Designing a nanobody against a DUF4926 protein

The surface covered by our binder was a patch of beta strands and neighbouring loops, where hydrophobic side chains lay among charged and polar ones. It belonged to a DUF4926 domain-containing protein from Oxalobacteraceae.

The target sequence: MKFEQYDVVRLKGLHMQVRDHADEFNLRLPVAGDVATIVEVYSKPPGYVLECSDRTGITQWLIAFGPDDVELELVE

The starting binder, a nanobody of 122 residues: QVQLQESGGGLVQAGGSLRLSCAASGTDFRINAMGWYRQAPGKEREFVATIYGSGSIRYADSVKGRFTISRDNAKNTVYLQMNSLKPEDTAVYYCAVLSVSISTFFGQYPYWGQGTQVTVSS

The predicted pose of the binder on its target:
Amino acid sequence: MKFEQYDVVRLKGLHMQVRDHADEFNLRLPVAGDVATIVEVYSKPPGYVLECSDRTGITQWLIAFGPDDVELELVE
Amino acid sequence: QVQLQESGGGLVQAGGSLRLSCAASGTDFRINAMGWYRQAPGKEREFVATIYGSGSIRYADSVKGRFTISRDNAKNTVYLQMNSLKPEDTAVYYCAVLSVSISTFFGQYPYWGQGTQVTVSS
């Protein structure tokens, strides 16, 4: 996998529609430009779980992405 | 699939304390977030607290300062310590987890427990 657990990444693009489960654990949907932390890395199937928090530390969303669902770049 | 087992509910007098537990078990899963919701008779289910894999924690305003959520990652167990209980805390408390199934289509799935009754008498 290109990124490791706990890497901080920026969402450069989204290529999927977030599924119906957003409301139980998510305050909003992800958008391009969001900065998130990789909290899980999966290899079978390949993918990342990302968690985005606001400036006060309140989690805005936690979403699982497959490798083609999102374009990421490492921050810092 | 994920199975959830809540415990720790019961009857307690106002001002008292209870500790709820919820153990997640199953195969081919990882727990990304765990939390508690509650439903009083005739009301909508409402958010109580969530703890995320990052350690981030969120509380409903109505319980902030009185309730504490924590998790034991080795046991896939989430806890809710409820102090200074009030009659309005009376509800069925549901454990919820957000998990990824590694043996099926990649995606997140919320799972809910059966609920545990908490009754706070005056």
């Amino acid at each position: 996998m290109k990124f490791e657990q706990y890497d901080v990444v920026r969402l450069k693009g989204l290529h999927m529609q977030v599924r119906d489960h957003a409301d139980e654990f998510n305050l909003r949907l992800p958008v391009a430009g969001d900065v998130a932390t990789i909290v899980e890395v999966y290899s079978k199937p390949p993918g990342y779980v990302l968690e985005c928090s606001d400036r006060t530390g309140i989690t805005q969303w936690l979403i699982a992405f497959g490798p083609d669902d999102v374009e990421l770049e490492l921050v810092e | 699939q994920v199975q959830l087992q809540e415990s720790g509910g019961g009857l307690v007098q106002a001002g008292g304390s209870l500790r709820l537990s919820c153990a997640a078990s199953g195969t081919d899963f990882r727990i990304n977030a765990m939390g508690w919701y509650r439903q009083a008779p005739g009301k909508e289910r409402e958010f109580v607290a969530t703890i995320y894999g990052s350690g981030s924690i969120r509380y409903a305003d109505s319980v902030k300062g009185r309730f504490t959520i924590s998790r034991d990652n080795a046991k896939n167990t989430v806890y809710l310590q409820m102090n200074s209980l009030k009659p309005e805390d009376t509800a069925v408390y549901y454990c919820a987890v957000l998990s990824v199934s590694i043996s099926t289509f990649f995606g997140q799935y919320p799972y809910w427990g059966q609920g545990t009754q908490v009754t706070v008498s005056s």

Residues were numbered sequentially along each chain, not by an antibody scheme. All structures and outcomes were computed, and none was checked by experiment. Each round altered the best design so far, mostly in its binding loops, CDR1 to CDR3, and replacements were kept only when the prediction improved. Throughout, the replaced residues were the binder's, and those they touched were the target's.

Round 1. We began with Ser56Tyr and Ile102Trp. Ser56, in CDR2, had hydrogen-bonded to the target's Gly57 and Thr59, while Ile102, in CDR3, rested against Tyr42. By the model's reckoning, the variant was a weaker binder than the starting design. It could not be placed reliably, so crowding by the larger rings was only a guess.

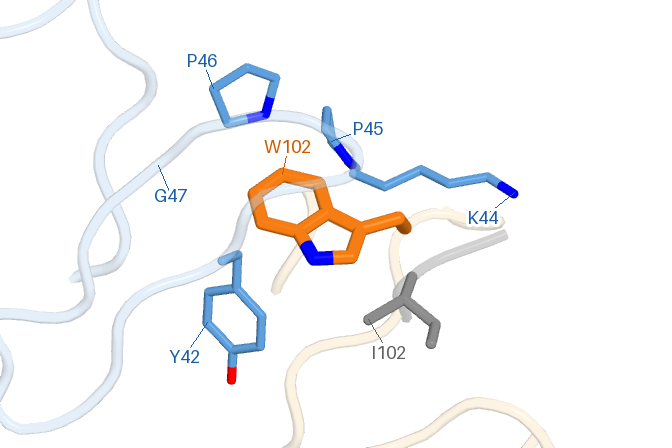
Ile102Trp near target Tyr42 and Pro45, overlaid on the earlier pose, with the old side chain gray, the new one orange and target residues blue. Here and below, any dashes link polar atoms that lie close in one sampled model; a bond that most other predictions lack is treated as absent in the text.

Round 2. Asn32Leu changed a CDR1 residue lying against the target's Val49 and Leu62. The variant was predicted to be a worse binder than the starting design. No trustworthy pose emerged, and the earlier contacts offered no explanation, since leucine ordinarily suits such hydrophobic neighbours.

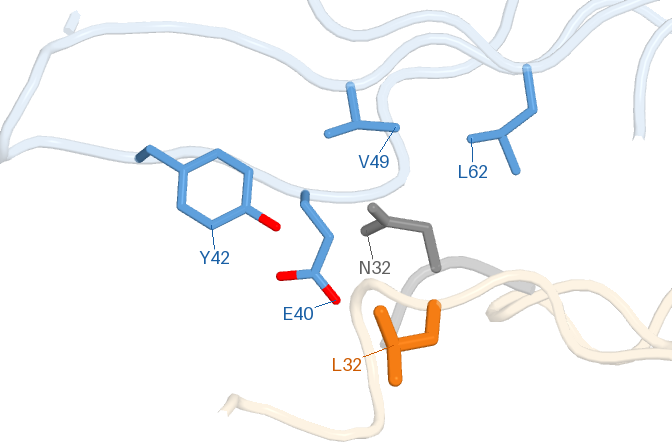
Asn32Leu, overlaid on the earlier pose, near target Val49 and Leu62.

Round 3. Leu98Tyr and Phe105Tyr both fell in CDR3, where Leu98 had touched the target's Phe25 and Phe105 had no stable partner. The pair appeared highly beneficial to predicted binding, and both were carried forward. Tyr98 lay against Phe25 and Leu62 and hydrogen-bonded to Arg19, Asn26 and the Leu62 backbone, while Tyr105 only grazed Arg19. The binder's Arg45 also gained a salt bridge to Glu24. The contacts pointed to Tyr98, with its ring for packing and hydroxyl for polar partners, although neither replacement was tested alone.

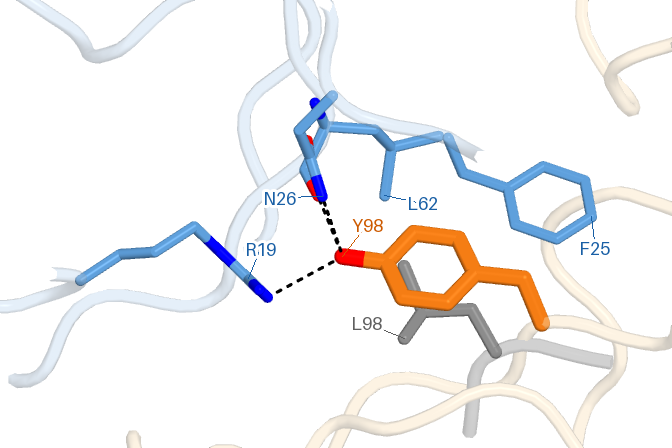
Leu98Tyr among target Arg19, Phe25, Asn26 and Leu62.

Round 4. Met34Ile changed a CDR1 residue that brushed Phe25, and Tyr98Leu replaced the tyrosine bonded to Arg19, Asn26 and Leu62. In summary, the prediction was a large setback. The binder's placement became uncertain. Leucine has no hydroxyl for those bonds, which plausibly mattered, though Met34Ile may have contributed.

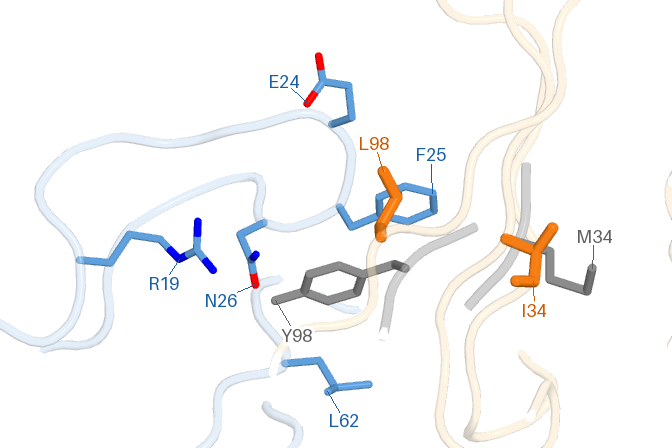
Tyr98Leu and Met34Ile, overlaid on the earlier pose, near target Arg19, Phe25 and Asn26.

Round 5. Next came Arg58Trp and Tyr98Asn. Arg58, in CDR2, had leaned on Leu27, and Tyr98 on Phe25 and Leu62. Computed affinity fell sharply relative to the best design so far, with no dependable structure to inspect. Asparagine was perhaps too short to stand in for tyrosine, but the bulky tryptophan was another suspect.

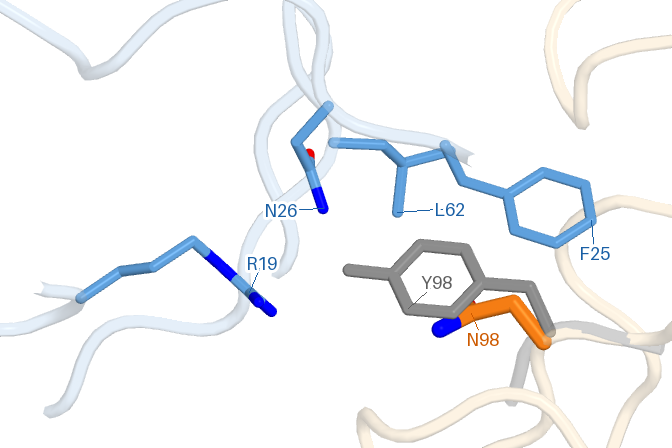
Tyr98Asn, overlaid on the earlier pose, near target Phe25, Asn26 and Leu62.

Round 6. Ile102Lys came alone, at a residue nestled against the target's Tyr42, Pro45 and Ala64. From what the model said, it likely diminished binding greatly. No pose was convincing, but a charge would presumably be costly to bury in this nonpolar patch.

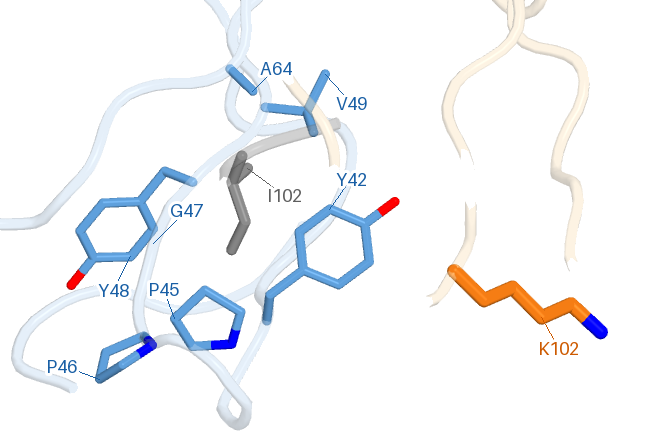
Ile102Lys, overlaid on the earlier pose, near target Tyr42, Pro45 and Ala64.

Round 7. Asn32His was paired with Ser56Ala. Asn32 had touched Leu62, and Ser56 had hydrogen-bonded to Gly57 and Thr59. The model rated this variant a much weaker binder than the best design so far. His32 reached Glu40, Val49 and Leu62 and bonded to Tyr42, whereas Ala56 hardly met the target. Losing the serine hydroxyl may have outweighed the histidine's added contacts.

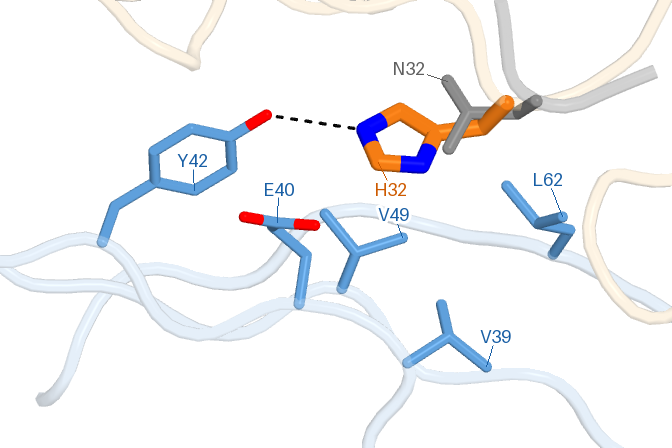
Asn32His among target Glu40, Tyr42, Val49 and Leu62.

Round 8. Then came Arg30Lys and Ser103Thr. Arg30, in CDR1, had formed a salt bridge with Glu40 and touched Tyr42, while Ser103, in CDR3, skimmed Pro45. The variant was predicted to bind about as well as the best design so far, and was not kept. Lys30 preserved the bridge but left Tyr42, and Thr103 settled against Pro45, so small changes may have cancelled.

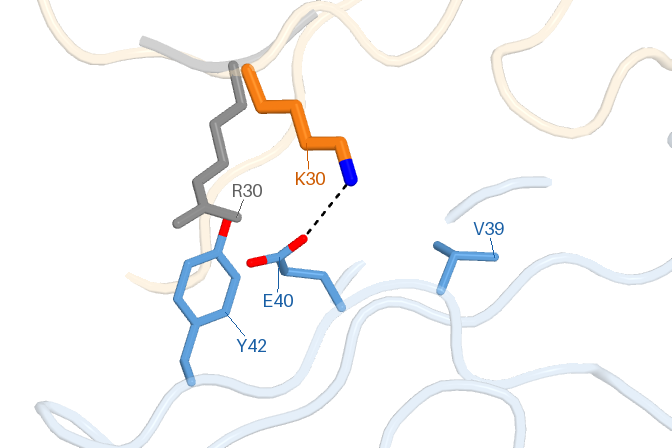
Arg30Lys beside target Val39, Glu40 and Tyr42.

Round 9. Tyr98Ser and Tyr105Leu replaced the tyrosine anchored around Phe25 and the one grazing Arg19. They appeared severely detrimental to modelled binding. Ser98 still touched Phe25 but made none of the tyrosine's hydrogen bonds, and Leu105 found no lasting partner. A hydroxyl on so short a side chain probably could not reach.

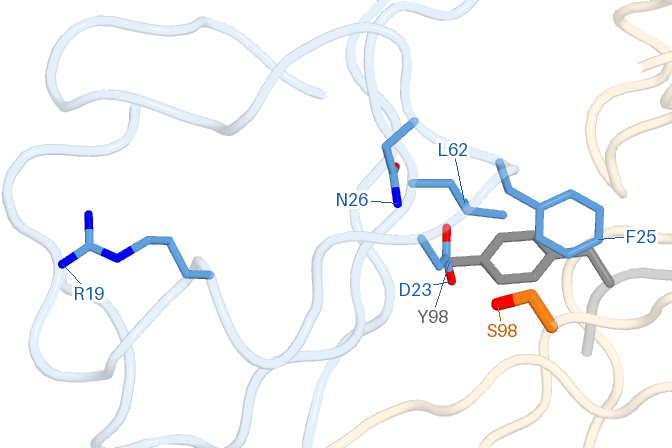
Tyr98Ser among target Arg19, Phe25, Asn26 and Leu62.

Round 10. Ser54Asn altered a CDR2 residue hydrogen-bonded to Glu51, and Ser101Lys a CDR3 residue in faint contact with Ala64. The computed verdict was a major setback. Without a reliable pose, we could not tell a disturbed Glu51 bond from a poorly accommodated lysine.

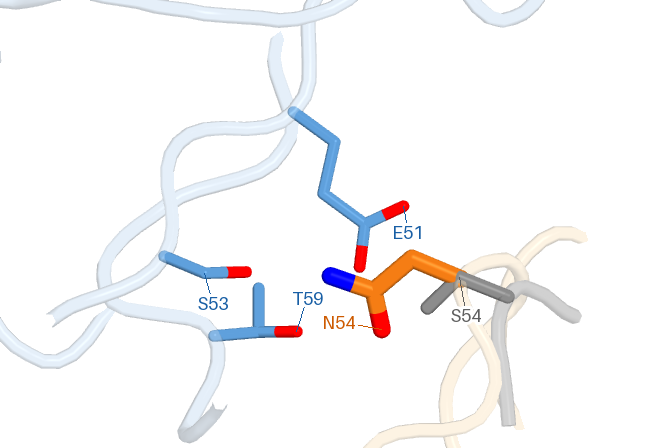
Ser54Asn, overlaid on the earlier pose, near target Glu51, Ser53 and Thr59.

Round 11. Pro110Ile changed a CDR3 residue resting on the target's Glu24 and Phe25. Predicted affinity increased over the best design so far, and the replacement was carried forward. Ile110 kept those contacts and added Asp23, while the binder's Phe106 gained Ala64. The branched side chain probably covered this target loop more fully, and freeing the backbone from proline may also have helped.

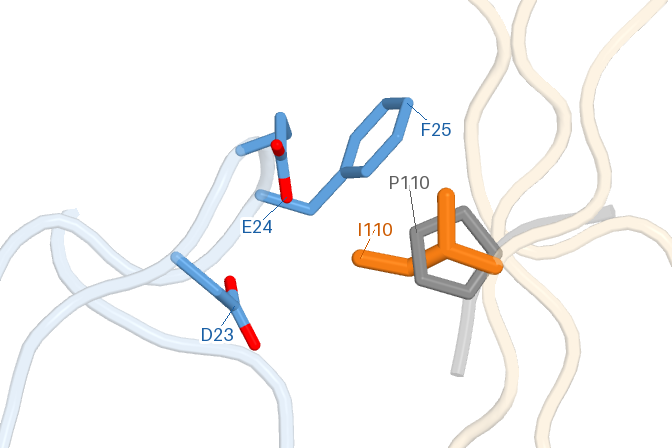
Pro110Ile beside target Asp23, Glu24 and Phe25.

Round 12. Ser56Arg came with Tyr98Asn. The serine had bonded to Gly57 and Thr59, the tyrosine to Asn26 and the Leu62 backbone. According to the model, the pair likely weakened binding considerably. Arg56 made a salt bridge with Glu51, but Asn98 retained only Phe25, and the binder's Arg45 lost its bridge to Glu24. The new charge pair seemingly could not compensate.

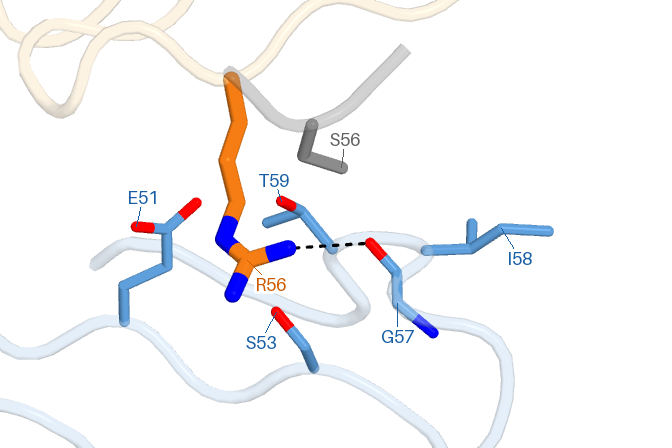
Ser56Arg among target Glu51, Ser53, Gly57 and Thr59.

Round 13. Arg30Leu and Tyr52Leu followed. Arg30 had engaged Glu40 and Tyr42, while Tyr52, in CDR2, bonded to the Phe25 backbone and lay against Phe25, Thr59 and Leu62. By the model's estimate, this was a far weaker binder than the best design so far. Its position was unresolved, but neither leucine side chain could supply the former polar bonds, a likely cost.

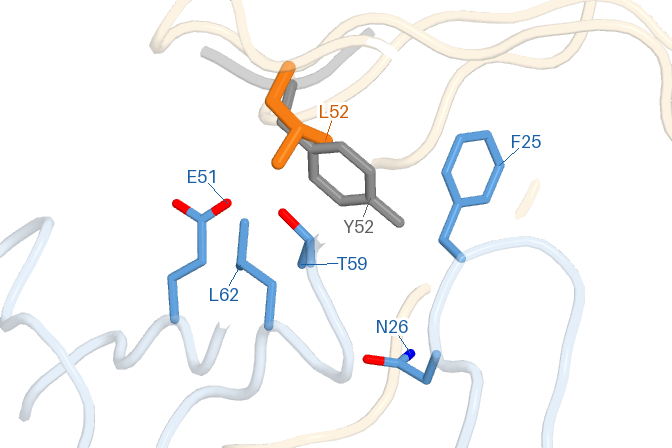
Tyr52Leu, overlaid on the earlier pose, near target Phe25, Thr59 and Leu62.

Round 14. Asn32Leu returned, now with Gly53Ile in CDR2. Asn32 had touched Leu62, and Gly53 had no regular contact. The variant was predicted to be a better binder than the best design so far, and both replacements were carried forward. Leu32 met Val49 and Leu62, Ile53 covered Val39 and Glu40, and the binder's Ser56 switched its hydrogen bonding to Glu51. Since Asn32Leu alone had fared worse in round 2, the gain may have come from Ile53, or from a joint hydrophobic surface in this altered background.

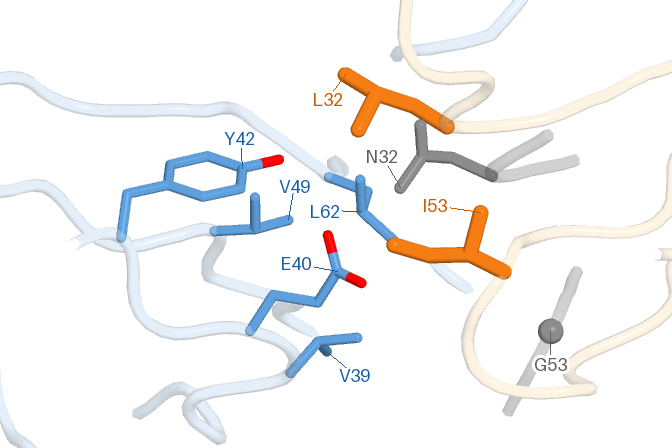
Asn32Leu and Gly53Ile among target Val39, Glu40, Val49 and Leu62.

Round 15. Ala33Phe and Ile102Phe added rings where Ala33, in CDR1, had touched Phe25 and Ile102 had touched Tyr42 and Pro45. They appeared strongly detrimental to predicted binding. Phe102 kept the same partners and Phe33 added Asn26, but the binder's Tyr52 and Tyr98 both lost their packing against Phe25. The ring at position 33 may have crowded them out.

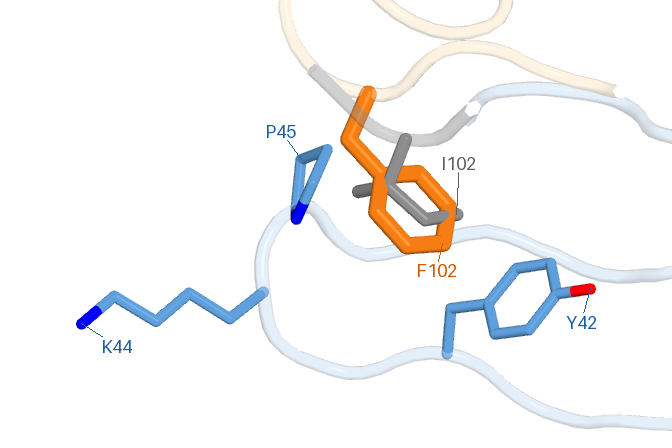
Ile102Phe beside target Tyr42, Lys44 and Pro45.

Round 16. Gly35Asp changed a CDR1 residue at the edge of Phe25, and Gln108Ala a CDR3 residue that touched Ala64 and bonded to its backbone. In short, the model saw a large setback. It gave no credible pose; a charge beside Phe25, the loss of the glutamine, or both could have been responsible.

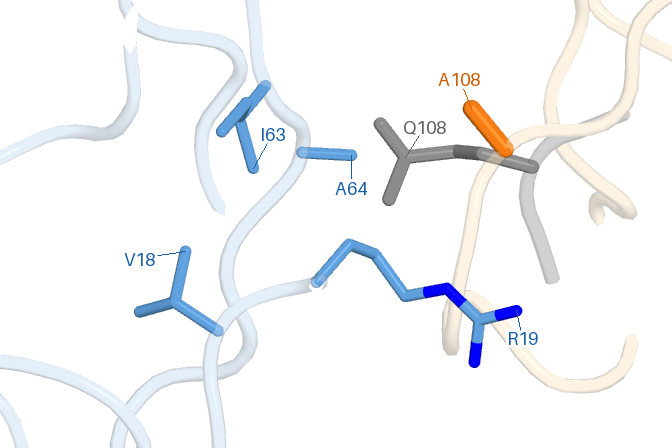
Gln108Ala near target Arg19, Ile63 and Ala64.

Round 17. Met34Pro and Tyr98Lys revisited the methionine skirting Phe25 and the tyrosine bonded to Arg19, Asn26 and Leu62. Expected affinity decreased against the best design so far. Pro34 stayed marginal. Lys98 kept Phe25 and the bonds to Asn26 and Leu62 and formed a salt bridge with Asp23, but lost Arg19 and the packing against Leu62. Its length perhaps made it a partial substitute for tyrosine, though proline's effect on the backbone could not be separated.

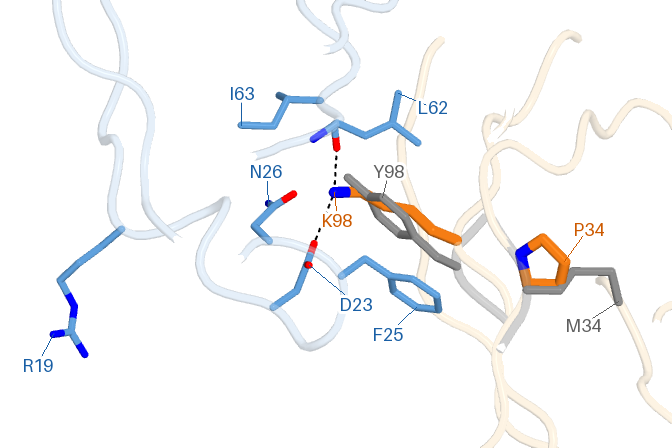
Tyr98Lys and Met34Pro near target Asp23, Phe25, Asn26 and Leu62.

Round 18. Ile53Phe was combined with Phe106Gly. Ile53 had covered Val39 and Glu40, while Phe106, in CDR3, spanned Tyr42, Pro45, Pro46, Gly47 and Gly66. The model suggested that the pair likely diminished binding. Phe53 held the same partners, but Gly106 held none, and the binder's Ile102 lost Tyr42 and Pro45 as Tyr105 moved in. Removing the ring probably reorganized the loop.

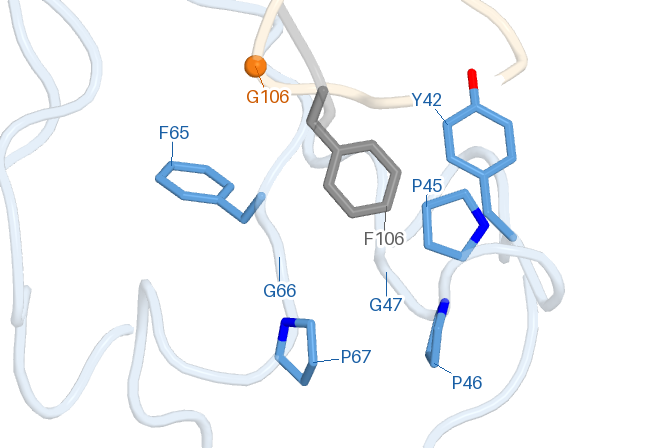
Phe106Gly near target Tyr42, Pro45, Pro46 and Gly66.

Round 19. Ile53Pro replaced the residue on Val39 and Glu40, and Val97Ala a CDR3 residue that scarcely reached Phe25. By the model's reckoning, the variant was a much weaker binder than the best design so far. The pose shifted: Pro53 touched Val39 and Leu62, Ala97 had no firm contact, and the binder's Leu32 and Tyr52 came away from Leu62. Proline may have distorted CDR2.

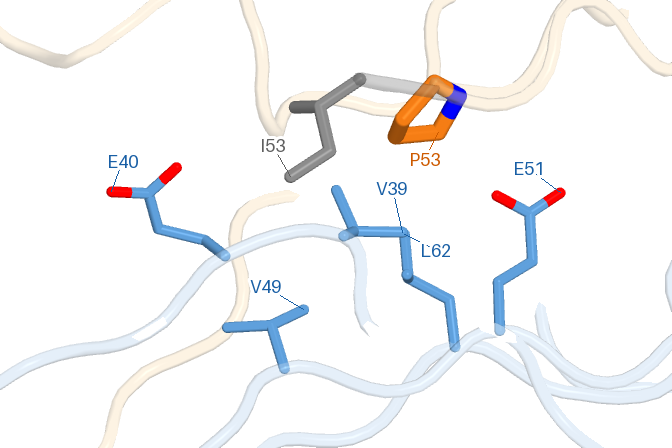
Ile53Pro among target Val39, Glu40 and Leu62.

The best design overall was therefore that of round 14, carrying Asn32Leu, Gly53Ile, Leu98Tyr, Phe105Tyr and Pro110Ile. It was predicted to bind far better than the start, with a confidently modelled interface.

Its sequence: QVQLQESGGGLVQAGGSLRLSCAASGTDFRILAMGWYRQAPGKEREFVATIYISGSIRYADSVKGRFTISRDNAKNTVYLQMNSLKPEDTAVYYCAVYSVSISTYFGQYIYWGQGTQVTVSS

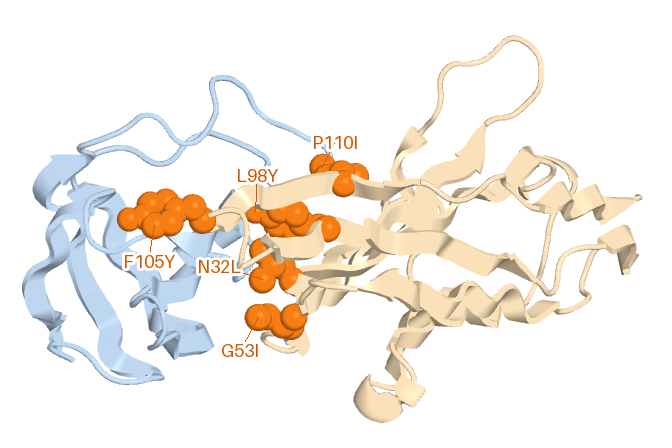
The whole final complex, with the target pale blue, the binder pale orange and side chains differing from the start as orange spheres.

So what did this target want? Around its Phe25 and Leu62, the predictions favored tyrosines at binder positions 52 and 98, combining packing with hydrogen bonds. Every variant that gave up Tyr98 fared worse, although each carried a second replacement. They also favored hydrophobic cover: Ile110 on the target's loop from Asp23 to Phe25, Leu32 together with Ile53 over Val39, Val49 and Leu62, and Ile102 and Phe106 around Tyr42 and Pro45. Near the target's Glu51, the favored design kept small hydrogen-bonding serines at binder positions 54 and 56, and its Gln108 held the target's backbone at Ala64.

The clearest thing to avoid was lysine at binder position 102. More tentatively, because the replacements came in pairs, the predictions argued against large rings at 33 and 102, a charge at 35, proline at 53, and glycine at 106. New contacts seldom helped predicted binding when they came at the expense of those around the target's Phe25 and Leu62.